# Mutating a minibinder against a Striga MAP kinase kinase kinase

The target was a mitogen-activated protein kinase kinase kinase from Striga, possibly just one domain of it. The site centred on an exposed β-strand edge, where a 71-residue minibinder paired its own second strand.

Target sequence: MAVCAGAYNLLHNHNQLMCGGKQREYWIRGPLLGEGSYGRVYKATLINSSSSLIAVKTSLSETLRKEFEILVHLYDCPHVIRCLGYHTTQEYYEGRLLVSNNLLLEYASGGSLLDRIEKSGGRLPEMEVRAHTKSILRGLRHIHGLGFVHCDLKPENVLLVAENNGNLTAKISDFGLSKERGTVPYVCGTRAYLSPEAKLYGTQEEPSDVWALGCVVLEMLVGPDNAWGGAKEEILALIIGRKMISEDAGDFLKCCFTSDPDRRPTAKSLLLHSFVDDYAKHLFSSANASVEDAEYGFSFHFDFDDDN

Starting binder: GVEIYITPDAIVIVMNTPDDVEDPEERKELERQQKEDKKEAKEILLAIAEIAEKEGDTDFAKELRDLAKLL

Folding the sequences together gives this model.
Amino acid sequence: MAVCAGAYNLLHNHNQLMCGGKQREYWIRGPLLGEGSYGRVYKATLINSSSSLIAVKTSLSETLRKEFEILVHLYDCPHVIRCLGYHTTQEYYEGRLLVSNNLLLEYASGGSLLDRIEKSGGRLPEMEVRAHTKSILRGLRHIHGLGFVHCDLKPENVLLVAENNGNLTAKISDFGLSKERGTVPYVCGTRAYLSPEAKLYGTQEEPSDVWALGCVVLEMLVGPDNAWGGAKEEILALIIGRKMISEDAGDFLKCCFTSDPDRRPTAKSLLLHSFVDDYAKHLFSSANASVEDAEYGFSFHFDFDDDN
Amino acid sequence: GVEIYITPDAIVIVMNTPDDVEDPEERKELERQQKEDKKEAKEILLAIAEIAEKEGDTDFAKELRDLAKLL
Repeated sequence: MAVCAGAYNLLHNHNQLMCGGKQREYWIRGPLLGEGSYGRVYKATLINSSSSLIAVKTSLSETLRKEFEILVHLYDCPHVIRCLGYHTTQEYYEGRLLVSNNLLLEYASGGSLLDRIEKSGGRLPEMEVRAHTKSILRGLRHIHGLGFVHCDLKPENVLLVAENNGNLTAKISDFGLSKERGTVPYVCGTRAYLSPEAKLYGTQEEPSDVWALGCVVLEMLVGPDNAWGGAKEEILALIIGRKMISEDAGDFLKCCFTSDPDRRPTAKSLLLHSFVDDYAKHLFSSANASVEDAEYGFSFHFDFDDDN
Repeated sequence: GVEIYITPDAIVIVMNTPDDVEDPEERKELERQQKEDKKEAKEILLAIAEIAEKEGDTDFAKELRDLAKLL
């Protein structure tokens, strides 16, 4: 298991203290924030810190352990929800031992991206969409760079976390269906966000997360009523023809909805697209004036190395 | 009430007081109820600490008393 420096310190302290009487985590469980097949999520307060608000994901299922292990690898990614700890709690019920798994996560005071879209009347201003898209792409670049596939990217799984300046930053959450590249022979996640290769051939790898990102971005731009109900190429052609989105947004979405996963741009390359990178905006517009170039041969010429 | 779960890895205090009220008068009552729940939790922790001390588990008794002070 490869572990970053911050995650190593968390794992190292846990292992040492188990041998010498590790101090317990103390938290107050508050109201239920949500529940589903994954279990339950509670708002909570961590007692041994500065009274920090946290979220606690609780389940009788051991799948939370795998989610915890993935989050440990992602510890230092600023656009992935931060993991604060993991432990079990136990109780006897009618003579049986029930073991709950508890995954402690940073609290997202802005709720989910789905909540944000609904509060905005079903769609978001494009300037906000560009910012969230950039944050999600940075998260995906990190996830994919470590050899993981999220497999369930959707607005419900993007959380808005408050920064010190009062702004909300999008962070990718819910790694309960995530996997290592090339390791799982079956498709999982939410059907509406599944890529063509997942639906047709049962393959779900990094390009599948990029397709799901396209669905999220489209839903932010035009709302759920306009984002669904047909093949993505047909929906996008209608939206572009009706001028409901900018040319940059339309071009970005064409990249995400490339049918061939081997030709679909990566999250890393999409970070250079003018929709999310103001500096590359001039280069992209000048070098790739043709719609065909933007759709198929999508080649970013790197005139600078600001991502070294 | 208040429920307290004690395991090797954690002590979790469960308070059944609702958190999401918008009415200012209901919010004030919520805050009062939360204070009563914290007082109940302190009393339970201190009672368990007394039992632990009588059984010779002085480290656990101290842990519980220290936790009660943080509430």

All structures and effects described here were predicted by models, and none was tested experimentally. Each candidate was made from, and compared with, the parent sequence, meaning the best binder up to that point. Residues belong to the binder unless marked as the target's.

## The second helix and the paired strand

The first candidate carried E63S. In the second helix, E63 formed a salt bridge with target R24 and both hydrogen-bonded to and rested against target Y26. The mutation was predicted to be severely damaging, and no reliable binding pose emerged. Serine was probably too short, besides being uncharged, to replace those interactions.

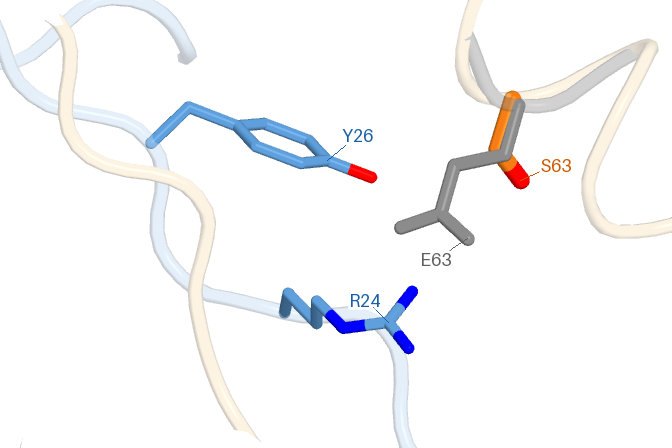
E63S beside target R24 and Y26, with the old side chain gray, the new one orange and target residues blue. These views use one predicted model apiece and draw its polar contacts as dashes; a bond that most other predictions lack is treated as absent in the text.

Next came D9M, I13K and L70Y. Loop residue D9 paired its backbone with target E25 and touched target H87, I13 in the second strand paired with target W27 and R29, and helical L70 leaned on target I47. The modelled interaction got much weaker, with no dependable placement of the binder. Lysine near target R29 may have been repelled, but no mutation was isolated.

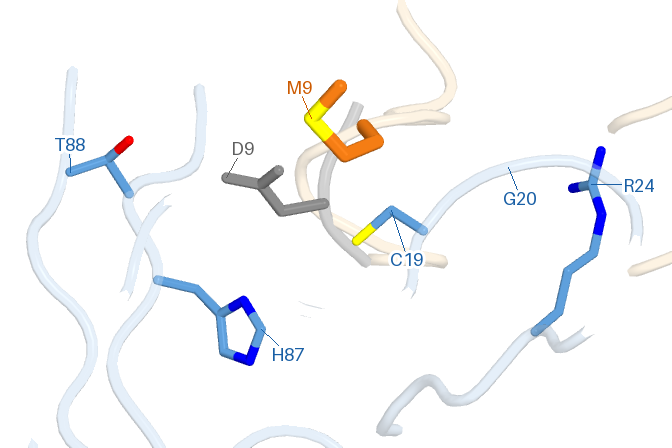
D9M with target R24, H87 and T88.

P8L and I11F altered a loop proline that grazed target R24 and a strand isoleucine that lay against target R24 and Y26 while pairing with target E25 and W27. The pair was predicted to be very harmful and left the pose uncertain. An aromatic ring might have crowded the strand pairing, or the loop might have needed proline's rigidity.

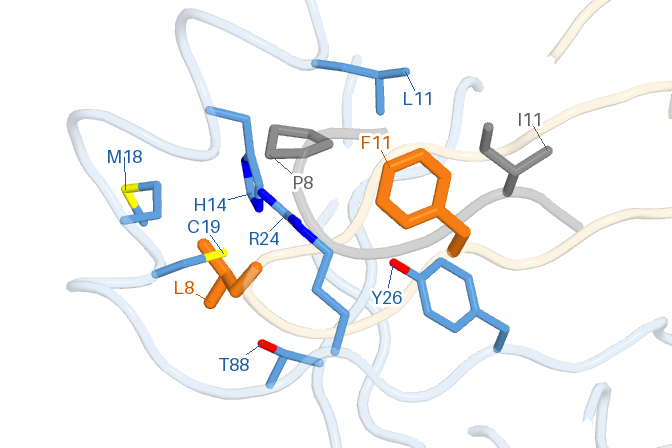
I11F and P8L among target H14, M18, R24 and Y26.

Another candidate combined T7D, D9Y, I11Y and L67I. Besides positions 9 and 11, this changed first-strand T7, which hydrogen-bonded to target R24 and T88 and touched target T89, and helical L67, which met target Y26 and I47. Heavy damage was predicted, and no convincing complex formed. Fitting two tyrosines beside the paired backbone was one plausible difficulty.

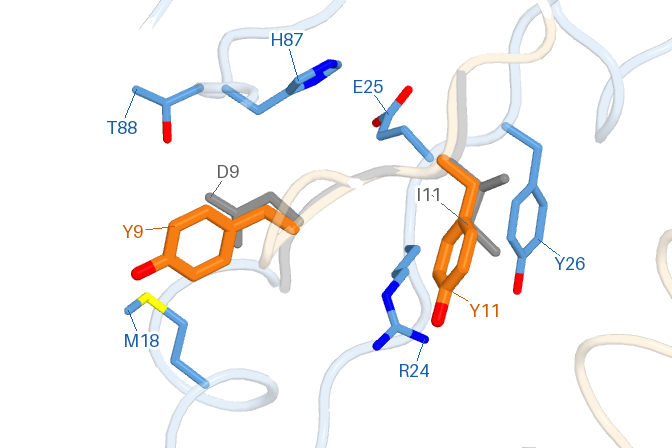
I11Y and D9Y near target R24, E25, Y26 and H87.

## The second strand and its flanking loops

T17V changed a loop residue with no consistent target contact. It was predicted to be tolerated, without a real gain, so the parent sequence stayed. The valine only brushed target G30 and P31, apparently too lightly to matter.

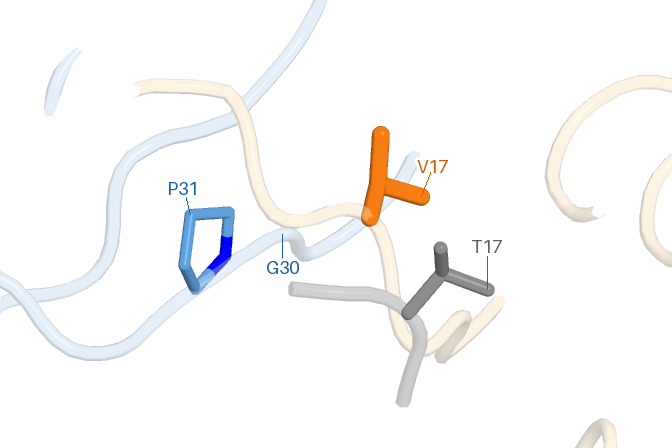
T17V next to target G30 and P31.

V14D replaced a second-strand valine that rested on target R29. The modelled interaction was essentially unchanged, and the mutation was not kept. Aspartate retained the packing and added a salt bridge to that arginine, while T7 lost its hydrogen bond to target T88. The gain and loss may have cancelled.

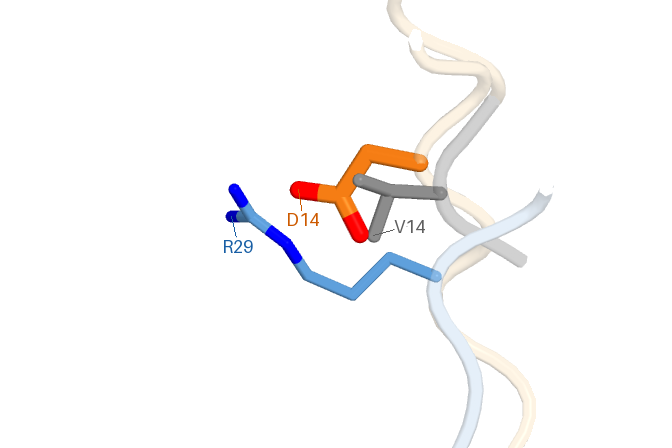
V14D alongside target R29.

D9Q, V12I and I13T came together, changing V12, which sat against target W27, and the backbone-pairing residues D9 and I13. They were predicted to be highly damaging, and the binder could not be placed reliably. Although backbone bonds do not require a particular side chain, these substitutions may have disturbed the shape that supported them.

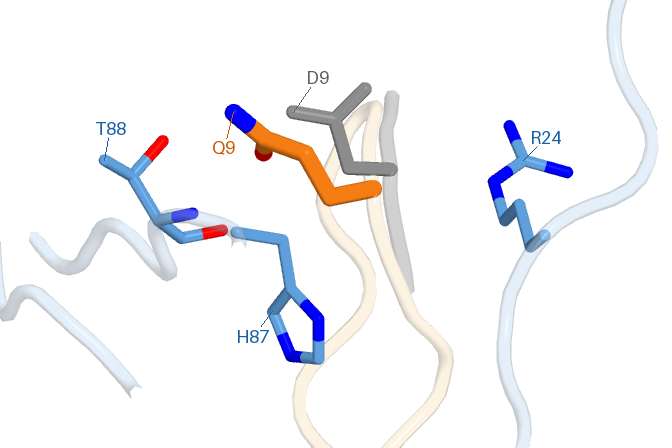
D9Q with target R24, H87 and T88.

## The first strand and the hairpin turn

T7S removed a methyl group from the threonine that touched target T89 and hydrogen-bonded to the backbone of target T88. This was predicted to be advantageous and entered the parent sequence. Serine kept the contacts with target R24 and T89 but bonded to the backbone of target Q90 instead. Its less hindered hydroxyl probably found a better orientation.

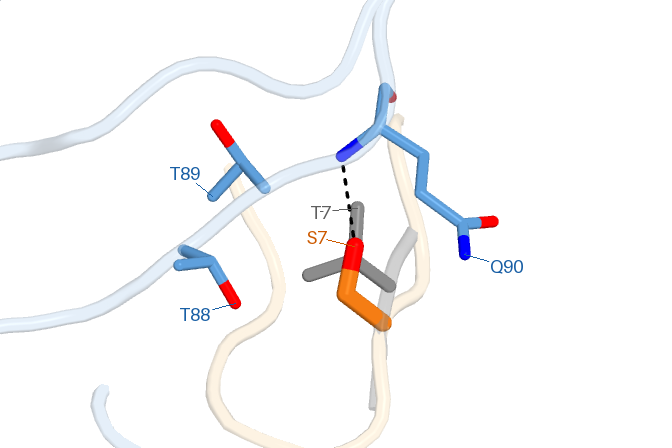
T7S beside target T88, T89 and Q90.

P8G, V21T and E29R followed. P8 lightly touched target G21 and R24, whereas loop residue V21 and first-helix E29 had no stable contacts. The modelled interaction got weaker, and the set was dropped. G8 still grazed target R24 and the other two stayed unengaged. I13 gained contact with target I28, but the S7 hydrogen bond moved back from target Q90 to T88. Glycine may have loosened the turn.

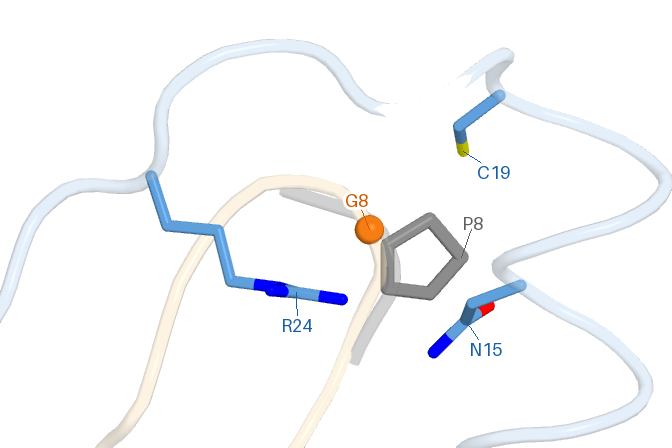
P8G near target N15, C19 and R24.

Y5I and D20E changed a first-strand tyrosine lying against target E91 and a loop aspartate with no lasting contact. The combination was predicted to be helpful and was carried forward. I5 still met target E91, E20 made no steady contact, and I13 gained packing against target I28. Isoleucine's preference for strands could have contributed, though neither mutation was tried alone.

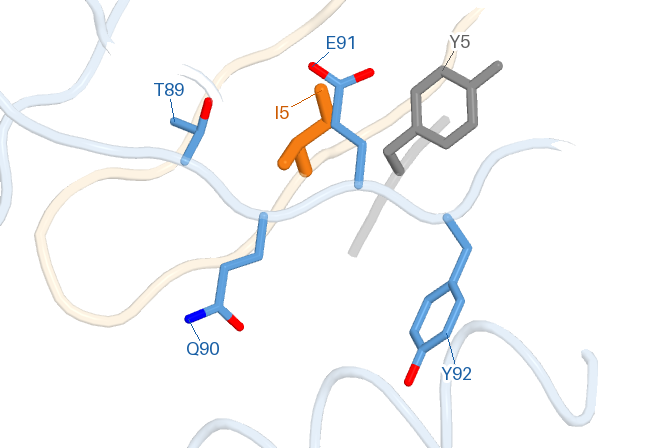
Y5I with target T89, Q90, E91 and Y92.

D9Q and E63W replaced two acidic residues. By then D9 formed a salt bridge with target K22 alongside its backbone pairing, and E63 still held target R24 and Y26. The modelled interaction became far weaker, with no trustworthy pose. Losing both charges was a likely cause, consistent with the earlier E63S result.

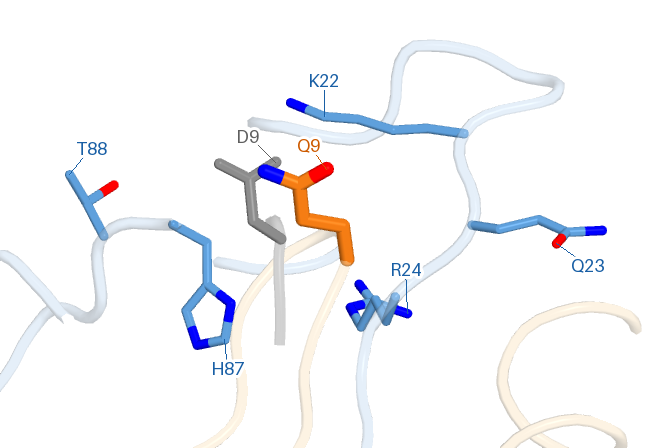
D9Q among target K22, R24, H87 and T88.

## The long loop and its neighbours

M15Q, T17V, P18G and D19P rewrote the loop after the second strand. M15 lay on target I28 and paired with the backbone of target R29, D19 skimmed target P31, and the other two lacked steady contacts. The modelled interaction got stronger, and all four were kept. Q15 preserved methionine's contacts, V17 settled onto target G30 and P31, and G18 and P19 brushed target P31 and L32. A10 shifted from target H87 to W27, and K38 reached target I28. Since T17V alone had been neutral, the repositioned proline and new glycine may have reshaped the loop so that valine could pack.

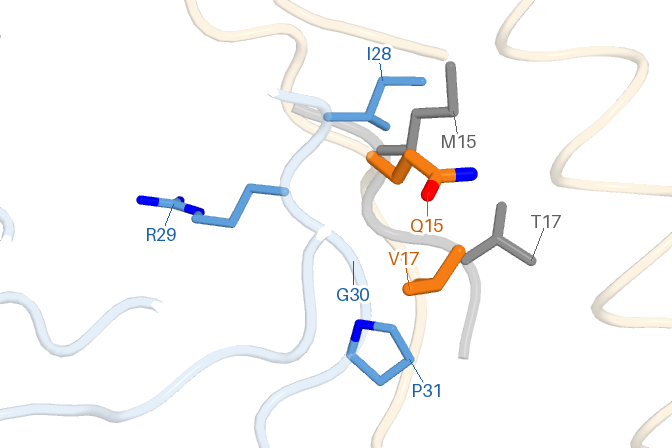
M15Q and T17V along target I28, R29, G30 and P31.

V14D returned, accompanied by D37N and I44E in the first helix. V14 rested on target R29, D37 had no regular partner, and I44 grazed target V3. The trio was predicted to be advantageous and joined the parent sequence. D14 formed a salt bridge with target R29, N37 stayed unengaged, and E44 skimmed target C4 and A7, while D9 lost its bridge to target K22. With V14D previously neutral, these contacts did not clearly explain the gain.

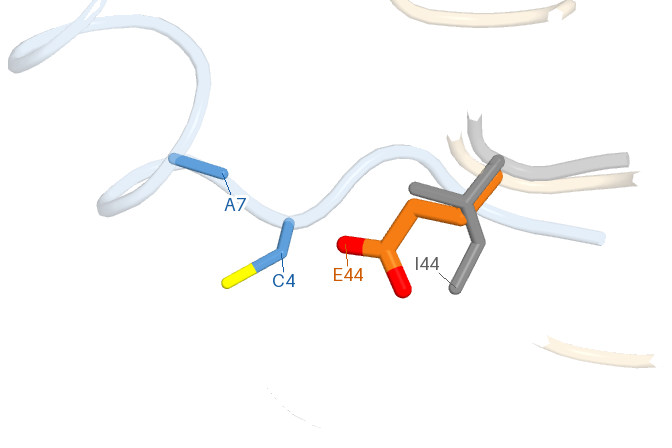
I44E near target C4 and A7.

V12P, P19V, E43R and D57E were then combined. V12 lay against target W27, P19 brushed target P31 and L32, and neither E43 nor D57 had a consistent contact. The set was predicted to be very harmful, and no credible pose remained. Proline lacks a backbone NH and fits strands poorly, making V12P the likeliest, though unproven, cause.

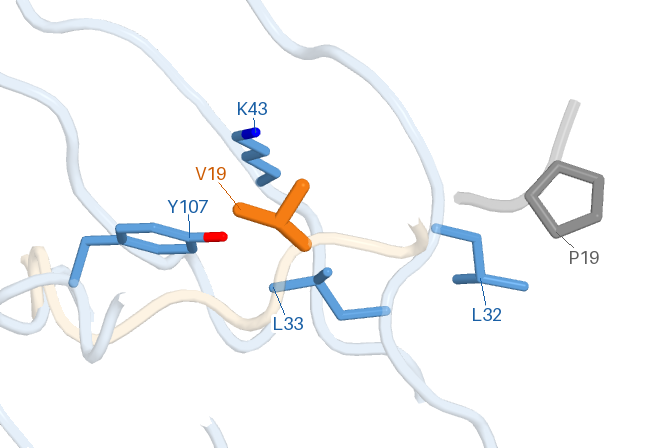
P19V with target L32, L33, K43 and Y107.

I5T, D14V, P19D and E20D spanned both strands and the loop. I5 touched target E91, D14 bridged to target R29, and P19 grazed target P31 and L32. E20 by now lay against target P31 and L33, paired with the backbone of target L32, and formed a salt bridge with target K43. The modelled interaction got much weaker. Both salt bridges vanished and T5 only brushed target T89 and Q90, although the other contacts at these positions persisted. D20 was probably too short to reach the lysine, but the losses could not be separated.

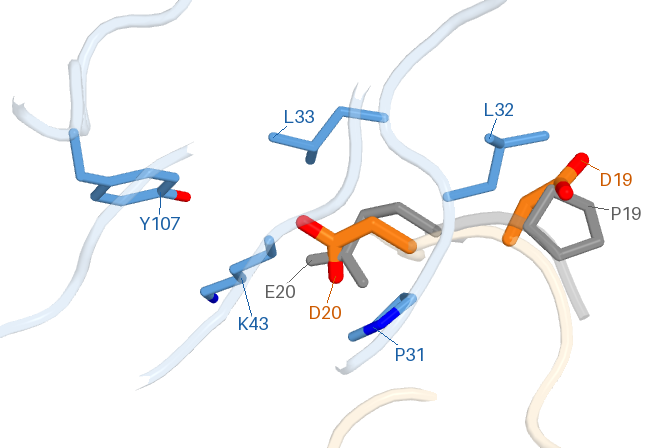
E20D and P19D beside target P31, L32, L33 and K43.

## The whole interface

The best design carried Y5I, T7S, V14D, M15Q, T17V, P18G, D19P, D20E, D37N and I44E. Its modelled interaction was far stronger than the starting binder's, and its interface was predicted with confidence.

Best sequence: GVEIIISPDAIVIDQNVGPEVEDPEERKELERQQKENKKEAKEELLAIAEIAEKEGDTDFAKELRDLAKLL

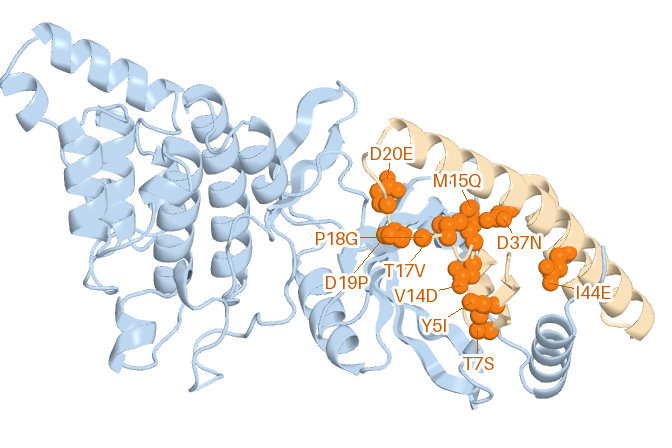
The final complex, with the target pale blue, the binder pale orange and side chains that differ from the start as orange spheres.

The predictions favored unbroken backbone pairing between binder positions 9, 11, 13 and 15 and target E25, W27 and R29, with aspartate at 9 and branched hydrophobic residues at 11 to 13. Around that core, they favored serine at 7 and glutamate at 63 facing target R24 and Y26, the two choices supported by single mutations. Evidence from combinations pointed to isoleucine at 5, proline at 8, valine at 17 followed by glycine and proline, aspartate at 14 for target R29, glutamate at 20 for target K43, and leucines at 67 and 70 over target I47. Changes to avoid, all seen only in combinations, included aromatics at 11, proline at 12, polar residues at 13 and replacement of P8 or D9.